Binder edits against a DUF488 domain-containing protein

The target is a DUF488 domain-containing protein from unclassified Caudoviricetes.

Target sequence: MQLYTCQVTKPELPREIGVPFIDTSIKSGWSQLAPSWEMVMGHKNNDPYWTDERYAAVFNEMMRKSYELDPDFWEDLLTSETLCLGCWCKAGKFCHRLLLVDIIEAMCKERGIDFEYCGELK

Starting minibinder: NEERERRFERIMDAAYERFPDDYELFEVVQDAIDEAGDNGESVYEAAIATIREYAESTGNPELLELLDQ

Predicted complex (target, then binder):
């Protein structure tokens, strides 16, 4: 798998290179890949509870549960040769789409699927 | 405040449901949230104020209606 990341407001970028695009945002995207409003807004509001480390730990557990509830969605996702993950956050910001890169890399390694993170499309 | 947080979530969810293609709305709201967070200001108040300003400047009464709920 060759994995890209992108802002959802720049759909032309994955289209120009012929890479399928998946929105991972709350409500507008695939709920299996989305965080919660609580964690996103708490982190952006500088809530002492929502450190980078806490966010990552909570999100990893949410994705583990997401797989348990809908394994077919995840297994189909992992069959992609190329894929672009989208979110509203600007490039260079802390964002769950970068946590999804790490999760998908680990899942590919477990299955013996070749994996490369090709970076943020700009 | 939990009530302010629930109101924000309701408004954002409704905005995504009713205006999913209004990318400019969600971009300006995201910018306002990030700026408020960087300045140590309330991200919830910044988001709501920005939605109101955007709805007024673009003449969208349906979006203003969401803020009254």
């Amino acid at each position: 798998m060759q994995l890209y990341t992108c802002q959802v407001t720049k759909p032309e970028l994955p289209r120009e290179i012929g890479v399928p695009f998946i929105d991972t945002s709350i409500k507008s995207g695939w709920s299996q890949l989305a965080p919660s409003w609580e964690m996103v807004m708490g982190h952006k509001n500088n809530d002492p509870y929502w450190t980078d480390e806490r966010y990552a730990a909570v999100f990893n557990e949410m994705m583990r549960k997401s797989y348990e509830l809908d394994p077919d969605f995840w297994e189909d996702l992992l069959t992609s040769e190329t894929l672009c993950l989208g979110c509203w956050c600007k490039a260079g910001k802390f964002c769950h789409r970068l946590l999804l890169v790490d999760i998908i890399e680990a899942m590919c390694k477990e299955r013996g699927i070749d994996f490369e993170y090709c970076g943020e499309l700009k | 405040n939990e009530e302010r947080e629930r109101r924000f979530e309701r408004i954002m969810d409704a905005a995504y449901e009713r205006f999913p293609d209004d990318y400019e709305l969600f971009e300006v709201v995201q910018d306002a949230i990030d700026e408020a967070g960087d300045n140590g200001e309330s991200v919830y108040e910044a988001a709501i104020a920005t939605i109101r300003e955007y709805a007024e400047s673009t003449g969208n009464p349906e979006l203003l209606e969401l803020l009254d709920q």

Every structure and binding outcome here is a computed prediction, with no affinity measurement behind it.

Q: What does Y16F/E27Q/V43I, with an edit in each binder helix, do to the starting design?

A: Predicted affinity is much lower, and no reliable complex emerges. Binder Tyr16 had hydrogen-bonded to target Trp88, binder Glu27 to target Thr9, and binder Val43 lay against target Met41, Lys44 and Asn45. No single edit can be blamed, and the starting design remains the working design.

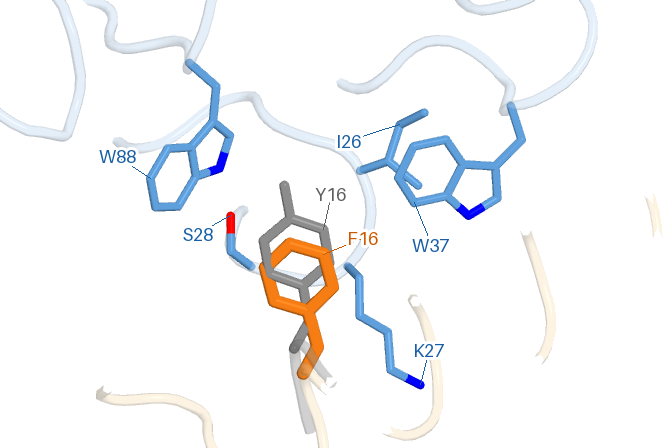
Y16F near target Lys27, Ser28, Trp37 and Trp88, with the old side chain gray, the new one orange and target residues blue. Only one of the repeated predictions is pictured each time, with dashes for its possible hydrogen bonds; only those that persist from model to model count as bonds in the text.

Q: What about Y16I alone?

A: It is predicted to strengthen binding and becomes the working design. Binder Ile16, in the first helix, keeps the tyrosine's contacts with target Lys27, Ser28 and Trp37 but no longer reaches Trp88. A compact, branched side chain may fit here well enough to outweigh the lost hydrogen bond.

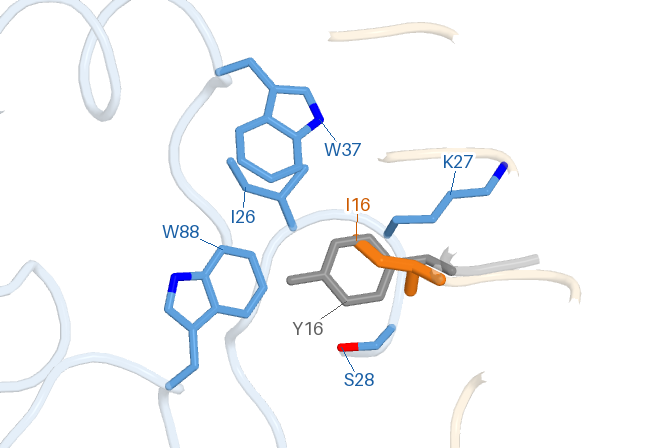
Y16I beside target Lys27, Ser28, Trp37 and Trp88.

Q: How does F8E/I16Q/Y44F fare?

A: Computed binding goes down sharply, leaving no dependable pose. Binder Phe8 had rested on target Trp37 and Met41, and binder Tyr44 on that same methionine. Replacing the binder's Phe8 and Ile16 with polar residues plausibly spoils hydrophobic packing, though the edits are not separated.

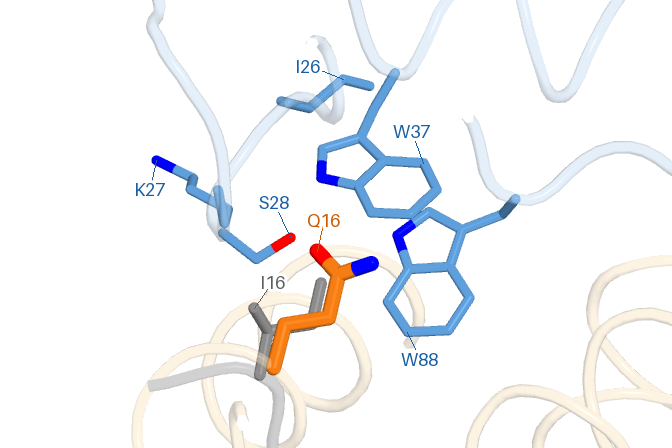
I16Q with target Lys27, Ser28, Trp37 and Trp88.

Q: What happens with I16Y/E27T?

A: Predicted affinity is lower. Binder Tyr16 recovers its hydrogen bond to target Trp88, while binder Thr27 only grazes target Thr9, to which the glutamate was hydrogen-bonded. The result fits the earlier preference for isoleucine, but either edit could contribute.

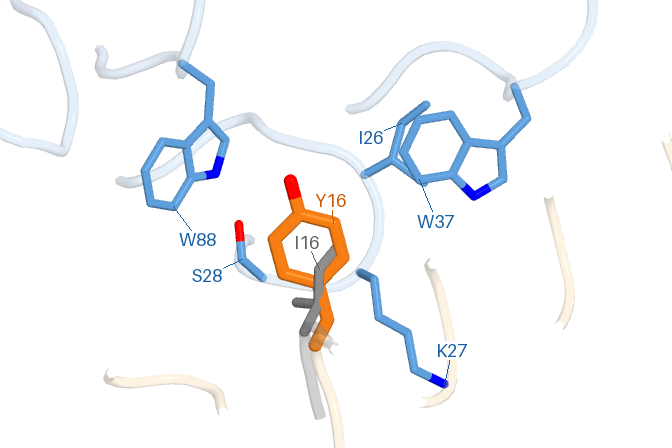
I16Y among target Lys27, Ser28, Trp37 and Trp88.

Q: What comes of G37F/E41R, in the binder's second helix and the following loop?

A: The pair is predicted to weaken binding greatly, and the binder cannot be placed reliably. Binder Gly37 had made a backbone hydrogen bond to target Asn46, while binder Glu41 only brushed target Asn45. A ring replacing glycine may obstruct that close approach, although the charge reversal could also matter.

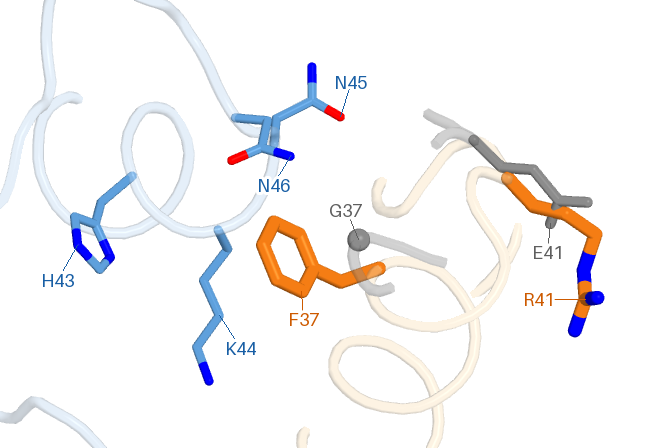
G37F/E41R near target His43, Lys44, Asn45 and Asn46.

Q: How does E9L/M12I/V43A compare?

A: Computed binding falls steeply, with no trustworthy pose. Binder Glu9 and Met12 had both leaned on target Trp37, and binder Val43 on the target's Met41, Lys44 and Asn45. Both patches change at once, so the cause is unresolved.

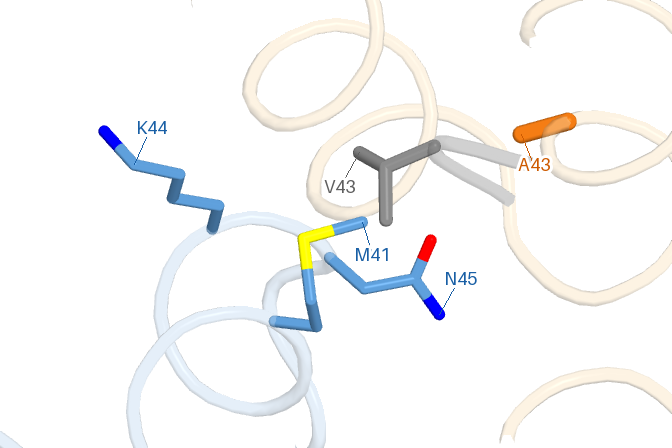
V43A, overlaid on the earlier design's pose, with target Met41, Lys44 and Asn45.

Q: What follows from E5F/D13N in the first helix?

A: Predicted affinity is higher, and both edits join the working design. Binder Glu5 had no lasting contact, whereas Phe5 lies against target Trp37 and Glu38. Binder Asn13 keeps the aspartate's hydrogen bond to target Trp37, and binder Tyr44 gains contact with target Asn45. Extra nonpolar cover for the tryptophan is a plausible explanation, but neither edit is tested alone.

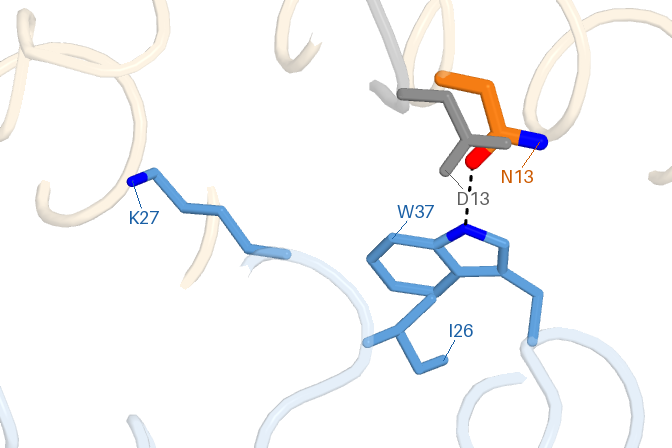
D13N beside target Ile26, Lys27 and Trp37.

Q: What does Q30L do in the second helix?

A: Computed binding goes down. Binder Leu30 meets target Trp88 as the glutamine did, and binder Glu17 now touches target Lys27. These contacts do not explain the decline.

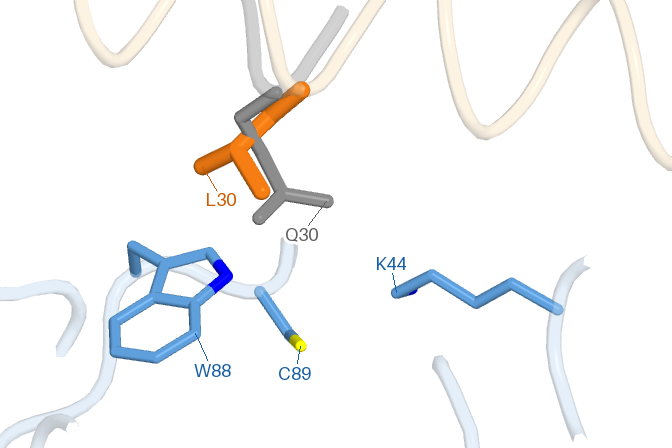
Q30L with target Lys44, Trp88 and Cys89.

Q: And F8L by itself?

A: It is predicted to weaken binding severely, and no credible pose remains. Binder Phe8 had spanned target Trp37 and Met41. Leucine is also hydrophobic, but probably lacks the reach and flat face to cover both well.

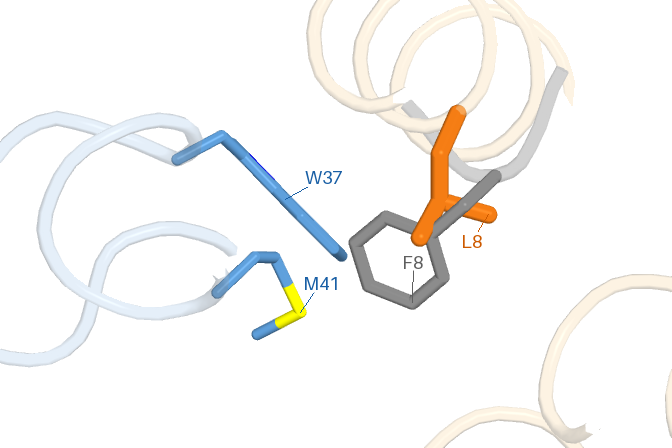
F8L next to target Trp37 and Met41.

Q: What is the effect of F5I/D38Q/V43T?

A: Predicted affinity is far lower. Binder Ile5 loses the phenylalanine's hold on target Trp37 and Glu38, and binder Gln38 gives up the aspartate's salt bridge to target Lys93. Binder Thr43 adds a hydrogen bond to target Asn45 but leaves Met41. Other contacts rearrange too, and the new polar bonding apparently cannot offset the combined losses.

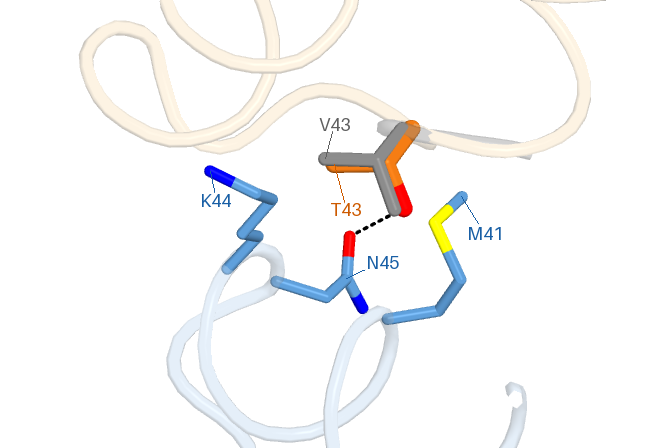
V43T alongside target Met41, Lys44 and Asn45.

Q: How does D34W play out in the second helix?

A: Computed binding goes down. Binder Asp34 formed a salt bridge with target Lys44, whereas Trp34 contacts the target's Val40, Lys44, Trp88 and Cys89. The pose shifts, and despite new contacts near the binder's N-terminus, its Met12 and Asn13 leave target Trp37 and its Ile16 leaves target Lys27. The large ring seems to make room at the expense of existing interactions.

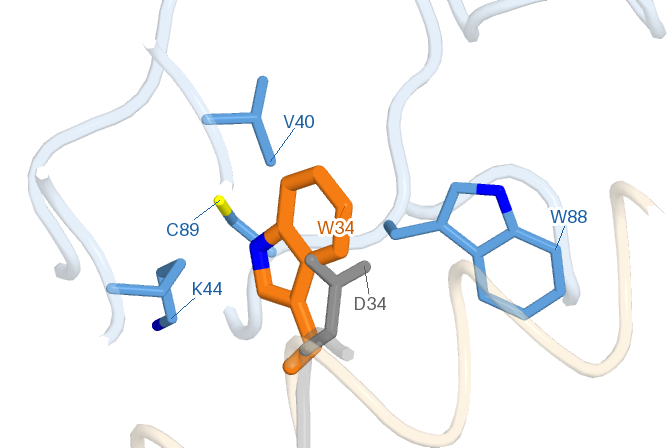
D34W with target Val40, Lys44, Trp88 and Cys89, the old binder overlaid on the new pose.

Q: Where does F8W/I16Y/S42N lead?

A: Predicted affinity is much lower. Binder Trp8 still meets target Trp37 and Met41, binder Tyr16 touches target Lys27 and Trp37, and binder Asn42 skims target Asn45 as the serine did. However, binder Met12 loses target Trp37, and binder Val43 loses target Lys44. The two larger rings may crowd the first helix's contact face.

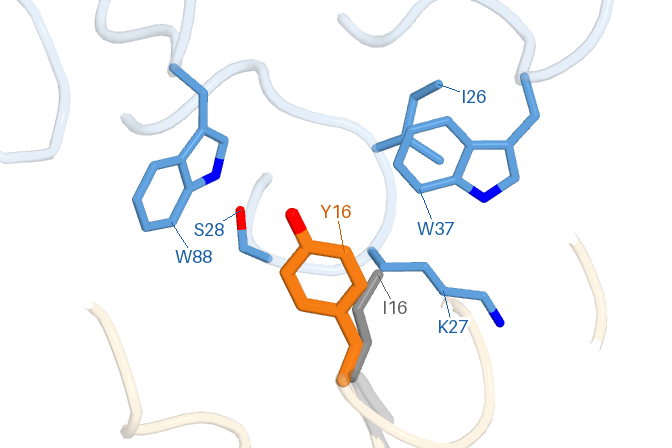
I16Y near target Lys27, Ser28, Trp37 and Trp88.

Q: What does M12L change?

A: It is predicted to weaken binding substantially. Binder Leu12 still touches target Trp37, so the contacts offer no clear reason. Methionine's flexible, unbranched chain may follow the ring more closely.

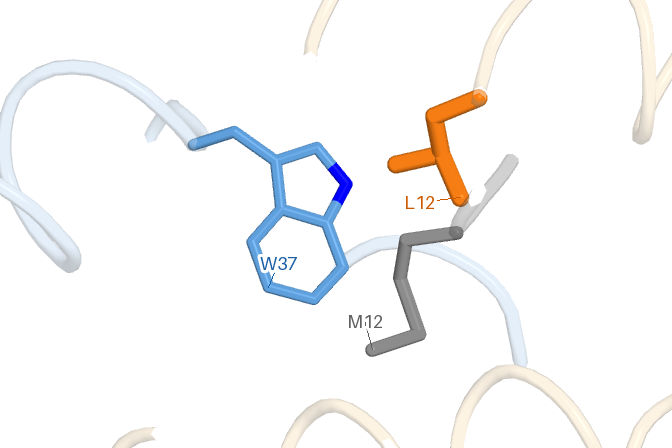
M12L against target Trp37.

Q: What about S42N alone, in the binder loop?

A: Computed binding is essentially unchanged, and the edit is not kept. Either side chain only brushes target Asn45, though binder Val43 loses contact with target Lys44. This suggests that the drop with F8W/I16Y/S42N came mainly from its other edits.

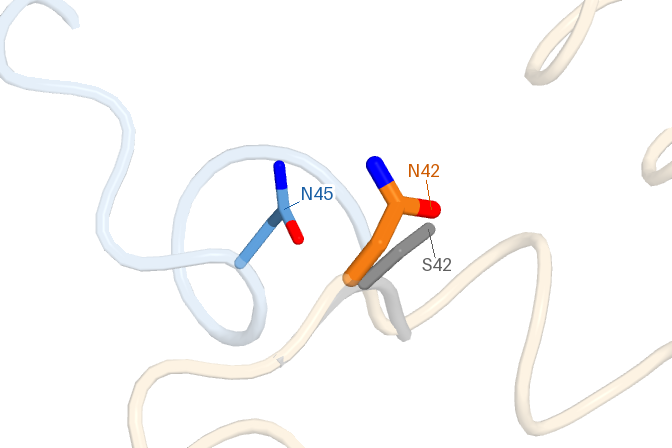
S42N near target Asn45.

Q: How does P20L/F26A/E41S turn out?

A: Predicted affinity is far lower, with no dependable complex. Binder Pro20, in a loop, had a backbone hydrogen bond to target Lys27, binder Phe26 lay against target Lys27 and Trp88, and binder Glu41 was peripheral. Loosening the loop or removing the ring's bulk could each be responsible.

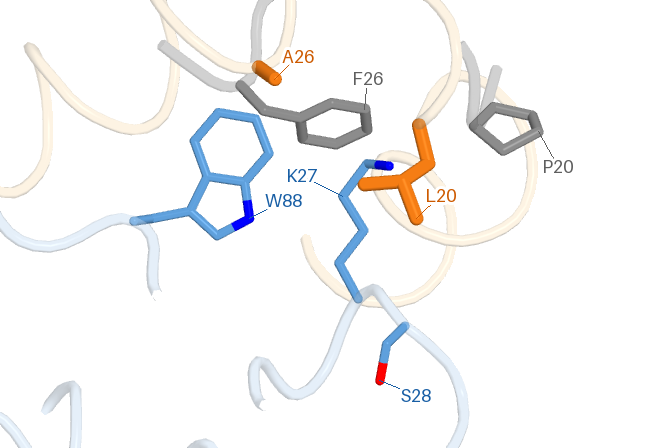
F26A and P20L, overlaid on the earlier design's pose, with target Lys27, Ser28 and Trp88.

Q: What happens with F8L/E27A?

A: Computed binding drops sharply, and the pose is unreliable. By now binder Glu27 only grazes target Thr9 and Trp88. Since F8L had a similar effect alone, losing the ring against target Trp37 and Met41 is probably explanation enough.

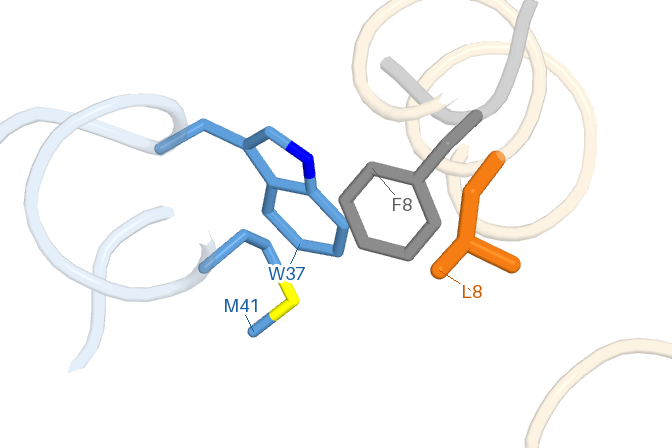
F8L beside target Trp37 and Met41.

Q: What does E17D/F26R/E27A do?

A: It is predicted to strengthen binding, and all three edits enter the working design. Binder Asp17 forms a salt bridge with target Lys27, where the glutamate had no stable contact. Binder Arg26 keeps the phenylalanine's contact with target Trp88 and trades its contact with Lys27 for hydrogen bonds to the target's Ser28 and Ile26 backbone. Binder Ala27 stays marginal. Arginine's long stem and polar tip appear to suit this mixed surface, though the credit cannot be divided.

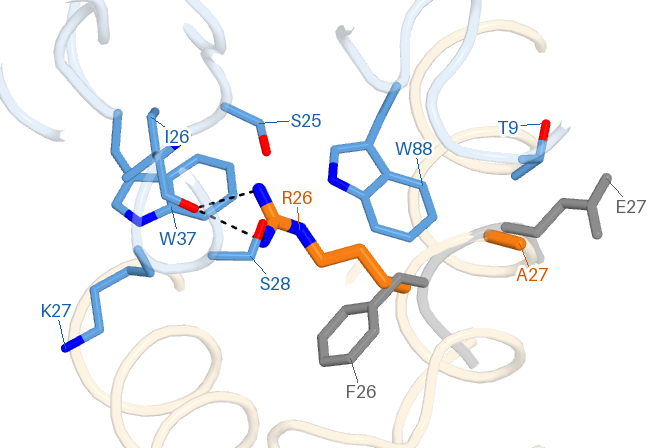
F26R/E27A with target Thr9, Ile26, Lys27, Ser28 and Trp88.

Q: What about E2R, near the binder's N-terminus?

A: Predicted affinity stays about level, and the edit is not adopted. Neither side chain has a lasting target contact, which likely explains why reversing the charge matters so little.

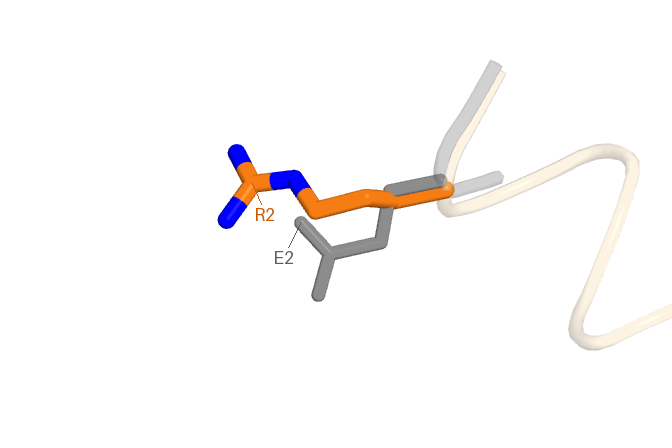
E2R, with no target residue near enough to be drawn.

Q: How does F8L fare in the current working design?

A: Computed binding goes down greatly. This time a pose is available, in which binder Leu8 keeps target Met41 but loses Trp37. That supports the inference that phenylalanine serves by spanning both.

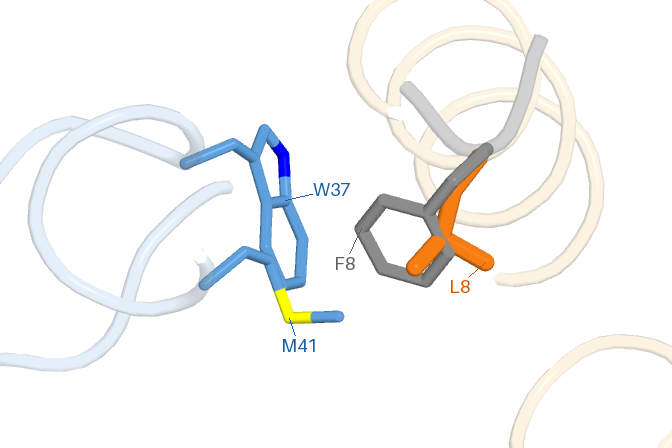
F8L with target Trp37 and Met41.

The best design overall carries E5F/D13N/Y16I/E17D/F26R/E27A. Its predicted affinity is much higher than the starting design's, and its interface is modelled with confidence.

Final minibinder: NEERFRRFERIMNAAIDRFPDDYELRAVVQDAIDEAGDNGESVYEAAIATIREYAESTGNPELLELLDQ

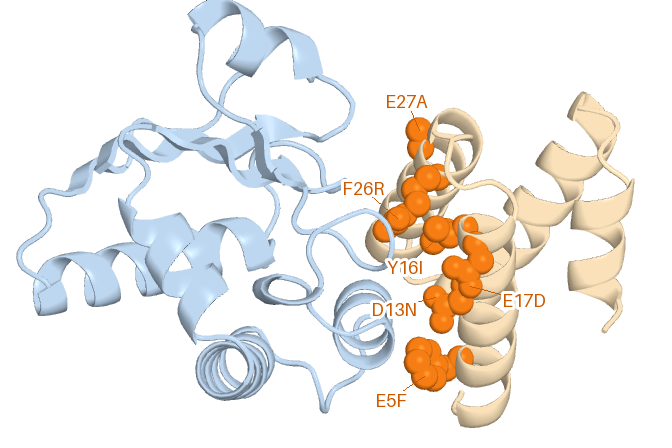
The whole final complex, with the target pale blue, the binder pale orange and side chains that differ from the start as orange spheres.

The predictions favor well-fitted hydrophobic cover for target Trp37 and Met41. Binder Phe8 and Met12 have the clearest support, since leucine at either position sharply lowers computed binding. The binder's Phe5, Glu9 and hydrogen-bonding Asn13 also surround the tryptophan, while its Ile33, Val43 and Tyr44 cover the methionine.

At the target loop holding Ile26, Lys27 and Ser28, the predictions favor a compact hydrophobic residue at binder position 16. The best design pairs it with an acid at 17 and an arginine at 26, which joins binder Tyr23 and Gln30 against target Trp88. It also keeps binder Asp34 and Asp38 opposite target Lys44 and Lys93, and binder Gly37 close to target Asn46, although of these three only position 34 is tested alone.

The predictions argue against swapping hydrophobic residues as though they were equivalent, against leucine at binder position 30, and against replacing the salt bridge at 34 with a bulky ring. The edits tried at peripheral binder positions 2 and 42 make little computed difference.